# Fitting a minibinder to a NERD domain-containing protein

The binder covers a surface of strands, loops and a neighboring helix on a NERD domain-containing protein from Bacteroidota, where hydrophobic side chains mix with charged ones. Every structure and outcome here is computed, and none comes from a binding experiment.

Target: MSIDFFTARCSGSSDKRIFGLCDKAHPAKEPAYIDEDNGKDWIAVIENNNRETVQFIAVDHCIDLLKVDGKMDSRCDGMLYYNTTVIFVELKERSGLGNEWVKDGEKQLRATIKHFEQEAEAVNYTFKKAYIANSGHPKFKTTQAGRMEQFLADTGYVLRIENRIAID

Starting binder: NPALRRKIIRVYKQVATLAEVVRQDKAFYEDLVGPDWRQRVGYYPDLDTEAGRQEKIRYTKGEIDFFSRMYRLVLPELERLLAEEAS

A model of the two together, with the target as the first chain:
């Protein structure tokens, strides 16, 4: 059965020059969402200088991604898309020194991308990107270049570990 | 050969994506965004200070390493596939 990644149920959009992606603090089990007003809560910051209309679909807590054994697979928080660009996003709020959030985020992104790439709509996208955005470590994670290289080799998506997401 | 064409398209998309990311990174280095969203992002190097300039240099070197790795991965594959198509 095909998976509808473009469901209106958990969707949002923005054409603001700068907006953010947010997640509810633990223990809430709710979908991620766009925020245009309160930058202090933004986990990822979307830089949209050309004011494209950017669509957002929450994946986690919204779309069921099932493994072959029927159990729920790992999911990233959501996806952004516009024109022929698709961007899968994992949101983290981890300030500790370890790299566990990178490993966890990569696993969630890989699982979600695998399901998306089995759907017919995936061929419509030319620019394919993934982000692990951590408000506790917002700068580009220069020490993880080998991991990002392997991600491209394995998935065909360009991964950045950085909380700034540029549109256009 | 449809299978070969699909492989070429797949790798071309990777090259196109990398080129876009380079362009977007260059705009950031030119500081075209400015300070209007600094309160919304937890970090932005202060280029008016020596410490901020040195930090920008460190991250620029990391970006160069990143793009170097990505292009060395994908460009030889594209060249190989195009040579196969031409034969």
């Amino acid at each position: 059965m095909s998976i509808d990644f473009f469901t209106a149920r958990c969707s949002g959009s923005s054409d603001k020059r700068i907006f953010g992606l947010c997640d509810k603090a633990h223990p809430a089990k709710e979908p991620a969402y766009i925020d245009e007003d309160n930058g202090k809560d933004w986990i990822a910051v979307i830089e949209n200088n050309n004011r494209e209309t950017v669509q957002f679909i929450a994946v986690d807590h919204c779309i069921d991604l099932l493994k072959v054994d029927g159990k729920m697979d790992s999911r990233c928080d959501g996806m952004l898309y516009y024109n022929t660009t698709v961007i899968f996003v994992e949101l983290k709020e981890r300030s500790g020194l370890g790299n566990e959030w990178v490993k966890d985020g990569e696993k969630q992104l890989r699982a979600t991308i695998k399901h998306f790439e089995q759907e017919a709509e995936a061929v419509n996208y030319t620019f394919k990107k993934a982000y692990i955005a951590n408000s506790g470590h917002p700068k580009f994670k220069t020490t993880q270049a080998g991991r990002m290289e392997q991600f491209l080799a394995d998935t065909g998506y360009v991964l950045r570990i950085e909380n700034r997401i540029a549109i256009d | 050969n449809p299978a070969l064409r699909r492989k070429i398209i797949r790798v071309y998309k990777q090259v196109a994506t990398l080129a876009e990311v380079v362009r977007q990174d260059k705009a950031f280095y030119e500081d075209l965004v400015g300070p209007d969203w600094r309160q919304r992002v937890g970090y932005y190097p202060d280029l008016d200070t020596e410490a901020g300039r040195q930090e920008k240099i460190r991250y620029t070197k990391g970006e160069i390493d990143f793009f170097s790795r990505m292009y060395r991965l994908v460009l030889p594959e594209l060249e190989r596939l195009l040579a196969e198509e031409a034969s």

Each variant is compared with the template, the best design so far. Residues belong to the 87-residue binder unless marked as the target's.

## Helix 1 and the target strands

Problem: What follows from Thr17Glu and Phe28Met, both in helix 1?

Solution: Computed binding goes down sharply. Thr17 hydrogen-bonds to the backbone of target Thr126 and Lys128, and Phe28 rests against target Arg164. The variant cannot be placed reliably. A long, charged glutamate may fit threonine's site poorly, though neither change is isolated.

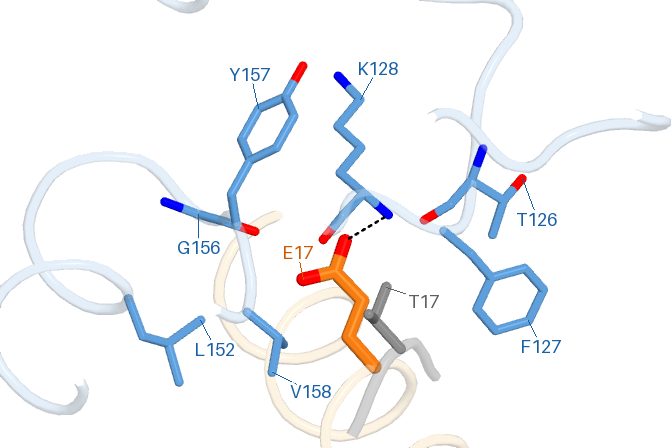
Thr17Glu, with the old side chain gray, the new one orange, and target residues including Thr126 and Lys128 blue. Each close-up shows one of several predicted models, with close polar atoms joined by dashes; the text follows the consensus of the predictions, so the two can differ.

Problem: How does Ala16Tyr in helix 1 fare with Arg40His in the loop?

Solution: The pair is predicted to be very damaging. Ala16 touches target Phe127, whereas the bulkier tyrosine finds no lasting partner. Position 40 moves from target Trp42 to target Lys40, and the binder shifts, breaking Lys13's hydrogen bonds to the backbone of target Val123 and Tyr125.

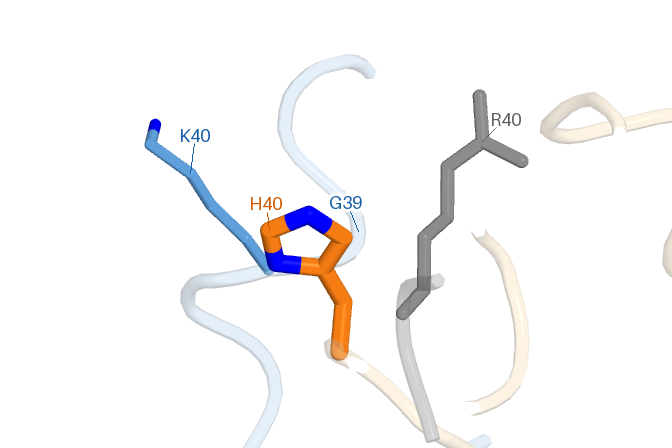
Arg40His near target Gly39 and Lys40, with the old binder overlaid on the new pose.

Problem: What does Gln24Lys do in helix 1?

Solution: It is predicted to destabilize the complex. Gln24 hydrogen-bonds to target Lys129 and touches target Ala166 and Asp168. Lysine keeps none of this, perhaps because the two positive charges repel, and the binder moves, losing Lys13 contacts.

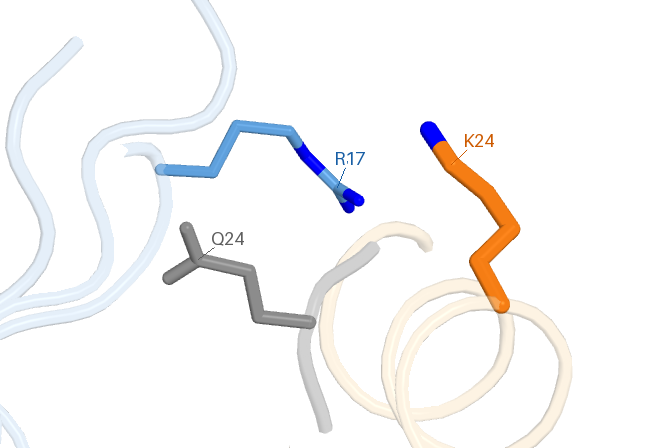
Gln24Lys near target Arg17, with the old binder overlaid on the new pose.

## Both helices and the connecting loop

Problem: What if Arg40His comes with Glu63Gln in helix 2?

Solution: The combination is predicted to be neutral, and the template stays. Position 40 trades target Trp42 for target Ile18. Gln63 still touches target Phe140 and replaces a salt bridge to target Arg160 with a hydrogen bond, which may be an adequate substitute.

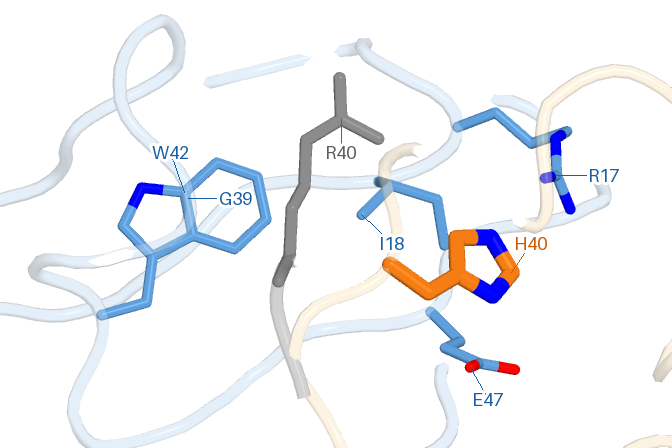
Arg40His among target Ile18, Trp42 and Glu47.

Problem: Does Glu55Asp in helix 2 matter?

Solution: Computed binding holds about level, so the change is not kept. The shorter acid still forms the salt bridge to target Lys139.

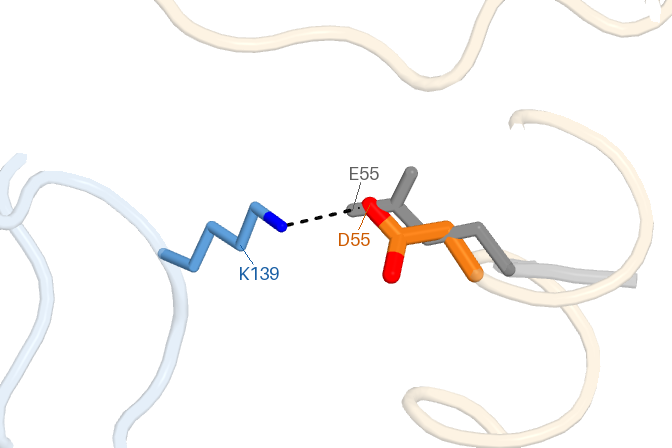
Glu55Asp beside target Lys139.

Problem: How do Thr17Trp in helix 1 and Asp65Phe in helix 2 fare?

Solution: They are predicted to be strongly deleterious, leaving no dependable binding pose. Asp65 only grazes target Ala145, while Thr17 bonds to the target backbone. Tryptophan may be too large for that site, although either change could contribute.

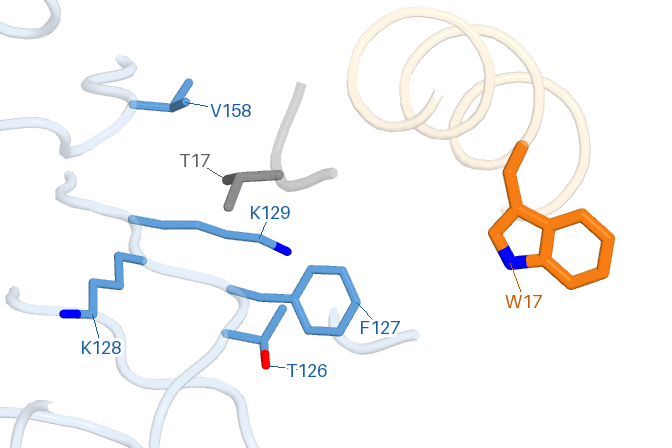
Thr17Trp overlaid on the earlier pose, near target Thr126, Lys128 and Val158.

Problem: What comes of Gln14Glu in helix 1?

Solution: Computed binding goes down. Gln14 lies against target Leu152 and Gly156, but glutamate loses both as the binder shifts and Lys13 lets go. Since the side chains are similar in shape, charge beside a nonpolar patch is the likely cause.

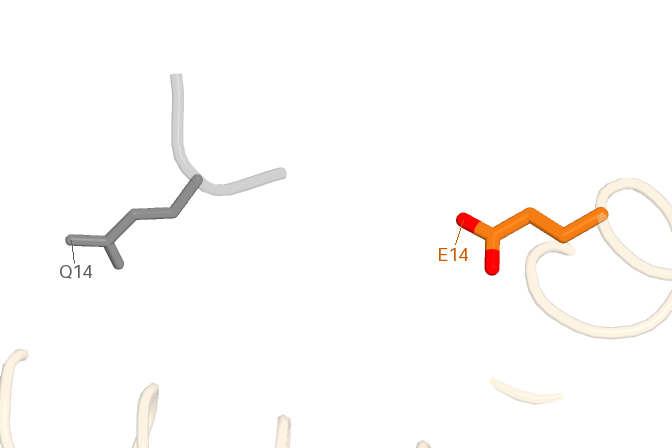
Gln14Glu, with the old binder overlaid on the new pose.

Problem: What happens with Gly42Pro in the loop and Tyr59Ile in helix 2?

Solution: The pair is predicted to be beneficial and enters the template. Ile59 keeps tyrosine's contact with target Lys139 but not target Thr142. Gly42 brushes target Pro138, and Pro42 has no steady partner. Elsewhere, Tyr43 gains a hydrogen bond to target Asn163, and Arg58 one to target Thr142. Proline may stiffen the loop, but the credit cannot be divided.

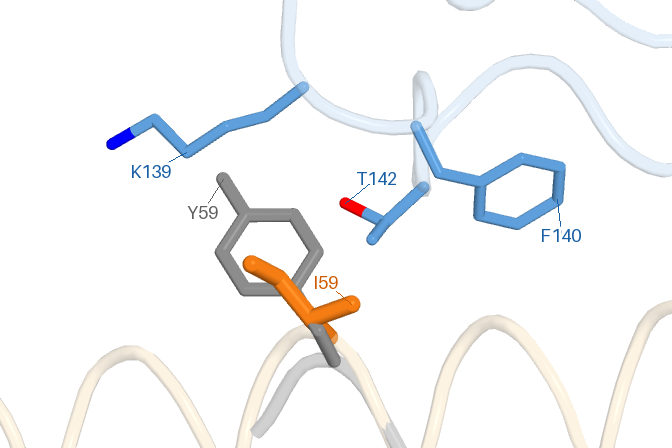
Tyr59Ile beside target Lys139, Phe140 and Thr142.

Problem: What does Phe67Tyr do in helix 2?

Solution: It is predicted to be neutral and is not carried forward. Either ring only skims target Arg160, so the added hydroxyl appears to have no partner.

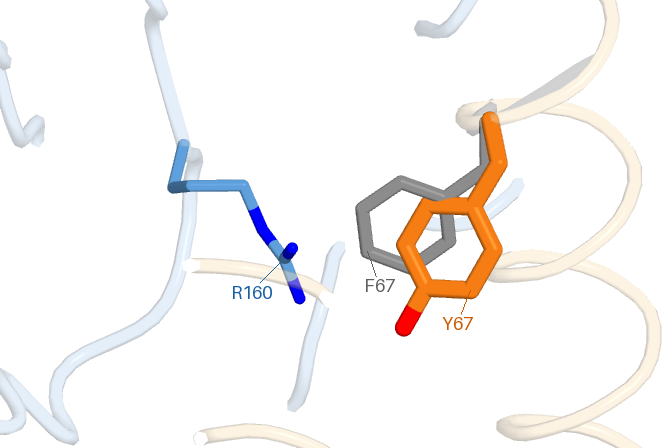
Phe67Tyr beside target Arg160.

Problem: How does the loop respond to Trp37Tyr and Asp48Arg?

Solution: Together they are predicted to be damaging. Trp37 lies against target Glu47 and Arg164, and Tyr37 hydrogen-bonds to both. Position 48 has no lasting contact in either form, while Phe66 loses target Arg160. These contacts do not clearly explain the decline.

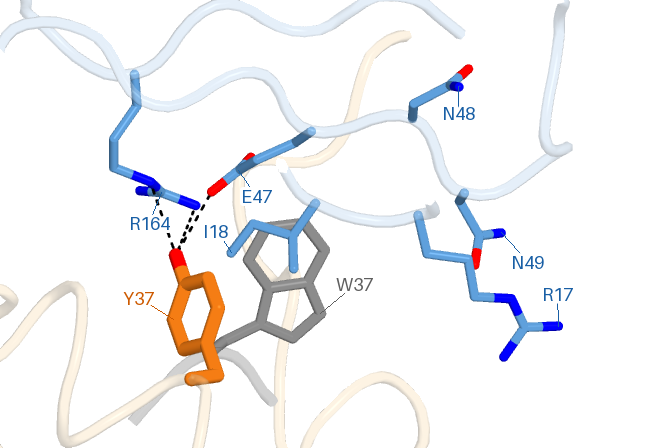
Trp37Tyr near target Ile18, Glu47 and Arg164.

Problem: What about Glu20Gln in helix 1 with Asp46Ile in the loop?

Solution: Computed binding goes up, and this variant becomes the template. Gln20 stays against target Phe127 and exchanges a salt bridge with target Lys129 for a hydrogen bond. Ile46 reaches target Lys139, where aspartate has no steady contact. The binder also shifts, bringing Tyr44 to target Glu47 and Arg164. Less repulsion from target Asp168 may help, but neither change is tested alone.

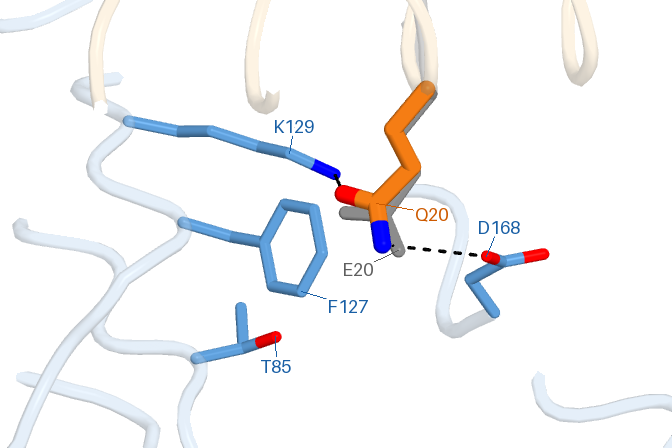
Glu20Gln among target Phe127, Lys129 and Asp168.

## The helical faces and their flanks

Problem: What does Phe67Tyr do on this template?

Solution: Here it is predicted to stabilize the complex, and it is kept. Phe67 now sits against target Met148, Val158 and Arg160. Tyrosine preserves that packing and adds a hydrogen bond to the backbone of target Leu159. The hydroxyl seems to help only once the ring is seated.

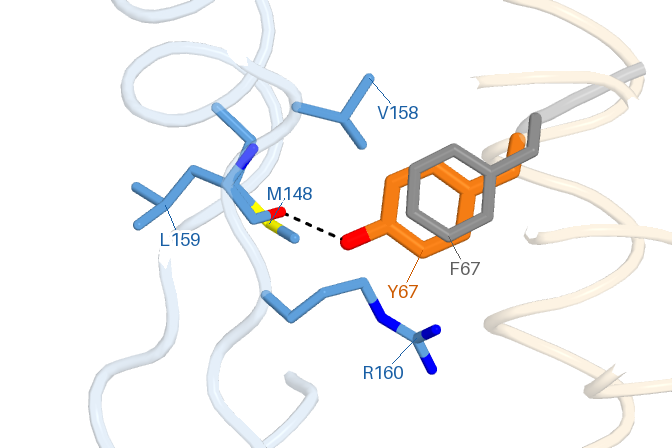
Phe67Tyr among target Met148, Val158, Leu159 and Arg160.

Problem: How does Trp37Tyr in the loop fare with Ile59Tyr in helix 2?

Solution: The pair is predicted to be tolerated, without displacing the template. Neither residue at 37 holds the target in this pose. Ile59 grazes target Phe140 and Tyr59 meets target Lys139, a gain perhaps offset by Phe66 losing target Phe140.

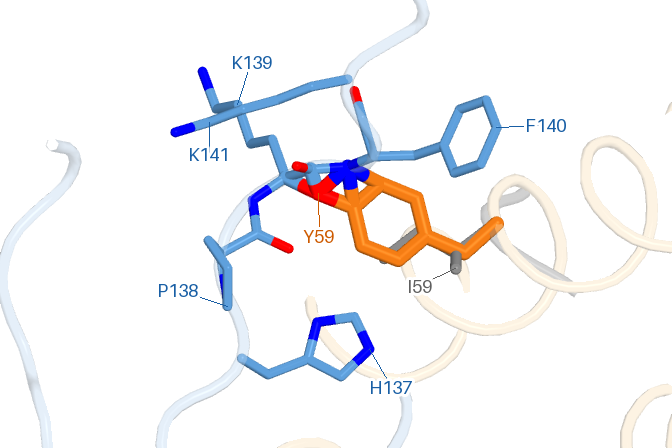
Ile59Tyr near target Pro138, Lys139 and Phe140.

Problem: What follows from Tyr12Leu and Asp25Pro in helix 1?

Solution: The variant is predicted to be highly deleterious. Tyr12 makes only glancing contact with target Thr126, but Asp25 forms salt bridges with target Arg160 and Arg164. Neither replacement engages the target, and the binder shifts. Proline removes the charge and may also distort the helix, though its share is not isolated.

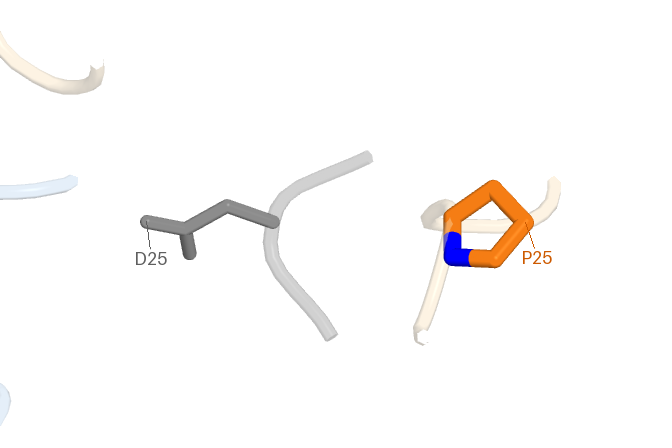
Asp25Pro, with the old binder overlaid on the new pose.

Problem: What happens with Thr17Met in helix 1 and Tyr67Ala in helix 2?

Solution: Computed binding goes down steeply, and no trustworthy pose emerges. Both original side chains combine packing with hydrogen bonds to the target backbone. Neither replacement has a hydroxyl, and alanine also lacks the ring, so either loss could be responsible.

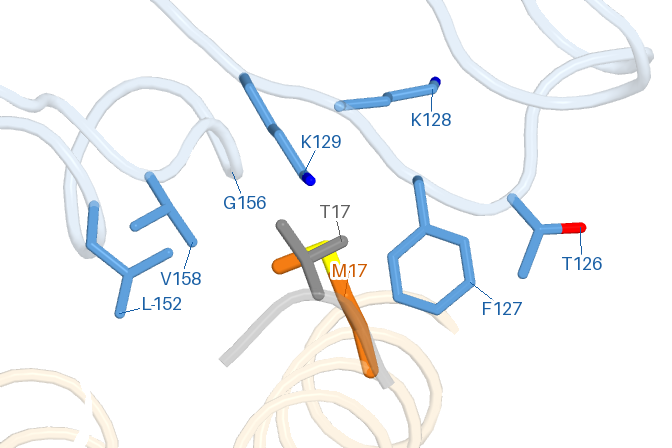
Thr17Met near target Thr126, Lys128 and Val158.

## The whole interface

The best design carries Gly42Pro, Tyr59Ile, Glu20Gln, Asp46Ile and Phe67Tyr. Its predicted binding is far better than the starting binder's, and its interface is modelled with confidence.

Final binder: NPALRRKIIRVYKQVATLAQVVRQDKAFYEDLVGPDWRQRVPYYPILDTEAGRQEKIRITKGEIDFYSRMYRLVLPELERLLAEEAS

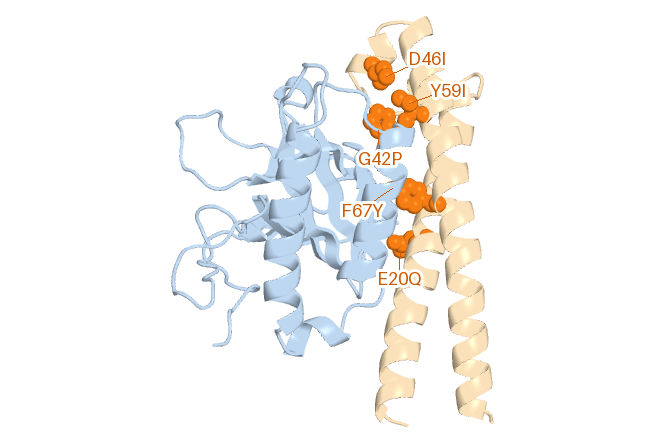
The final complex, with the target pale blue, the binder pale orange, and side chains that differ from the start as orange spheres.

Along helix 1, the predictions favor a small hydroxyl-bearing residue at 17 and lysine at 13, both bonding to the target backbone. They favor neutral glutamines at 14 and 24, and the best design also has Gln20 beside target Lys129, a small Ala16 against target Phe127, and an acidic Asp25 facing target Arg160 and Arg164.

On helix 2, they favor tyrosine at 67 when it can reach the backbone of target Leu159, with hydrophobic Phe66 and Met70 covering the target helix. Positions 55, 59 and 63 appear more forgiving. In the loop, Pro42 and Tyr44 cover target Ile18, Val45 and Glu47.

The predictions argue against a negative charge at 14 or a positive one at 24. Less directly, because the evidence comes from paired changes, they also warn against larger residues at 16 or 17 and proline at 25.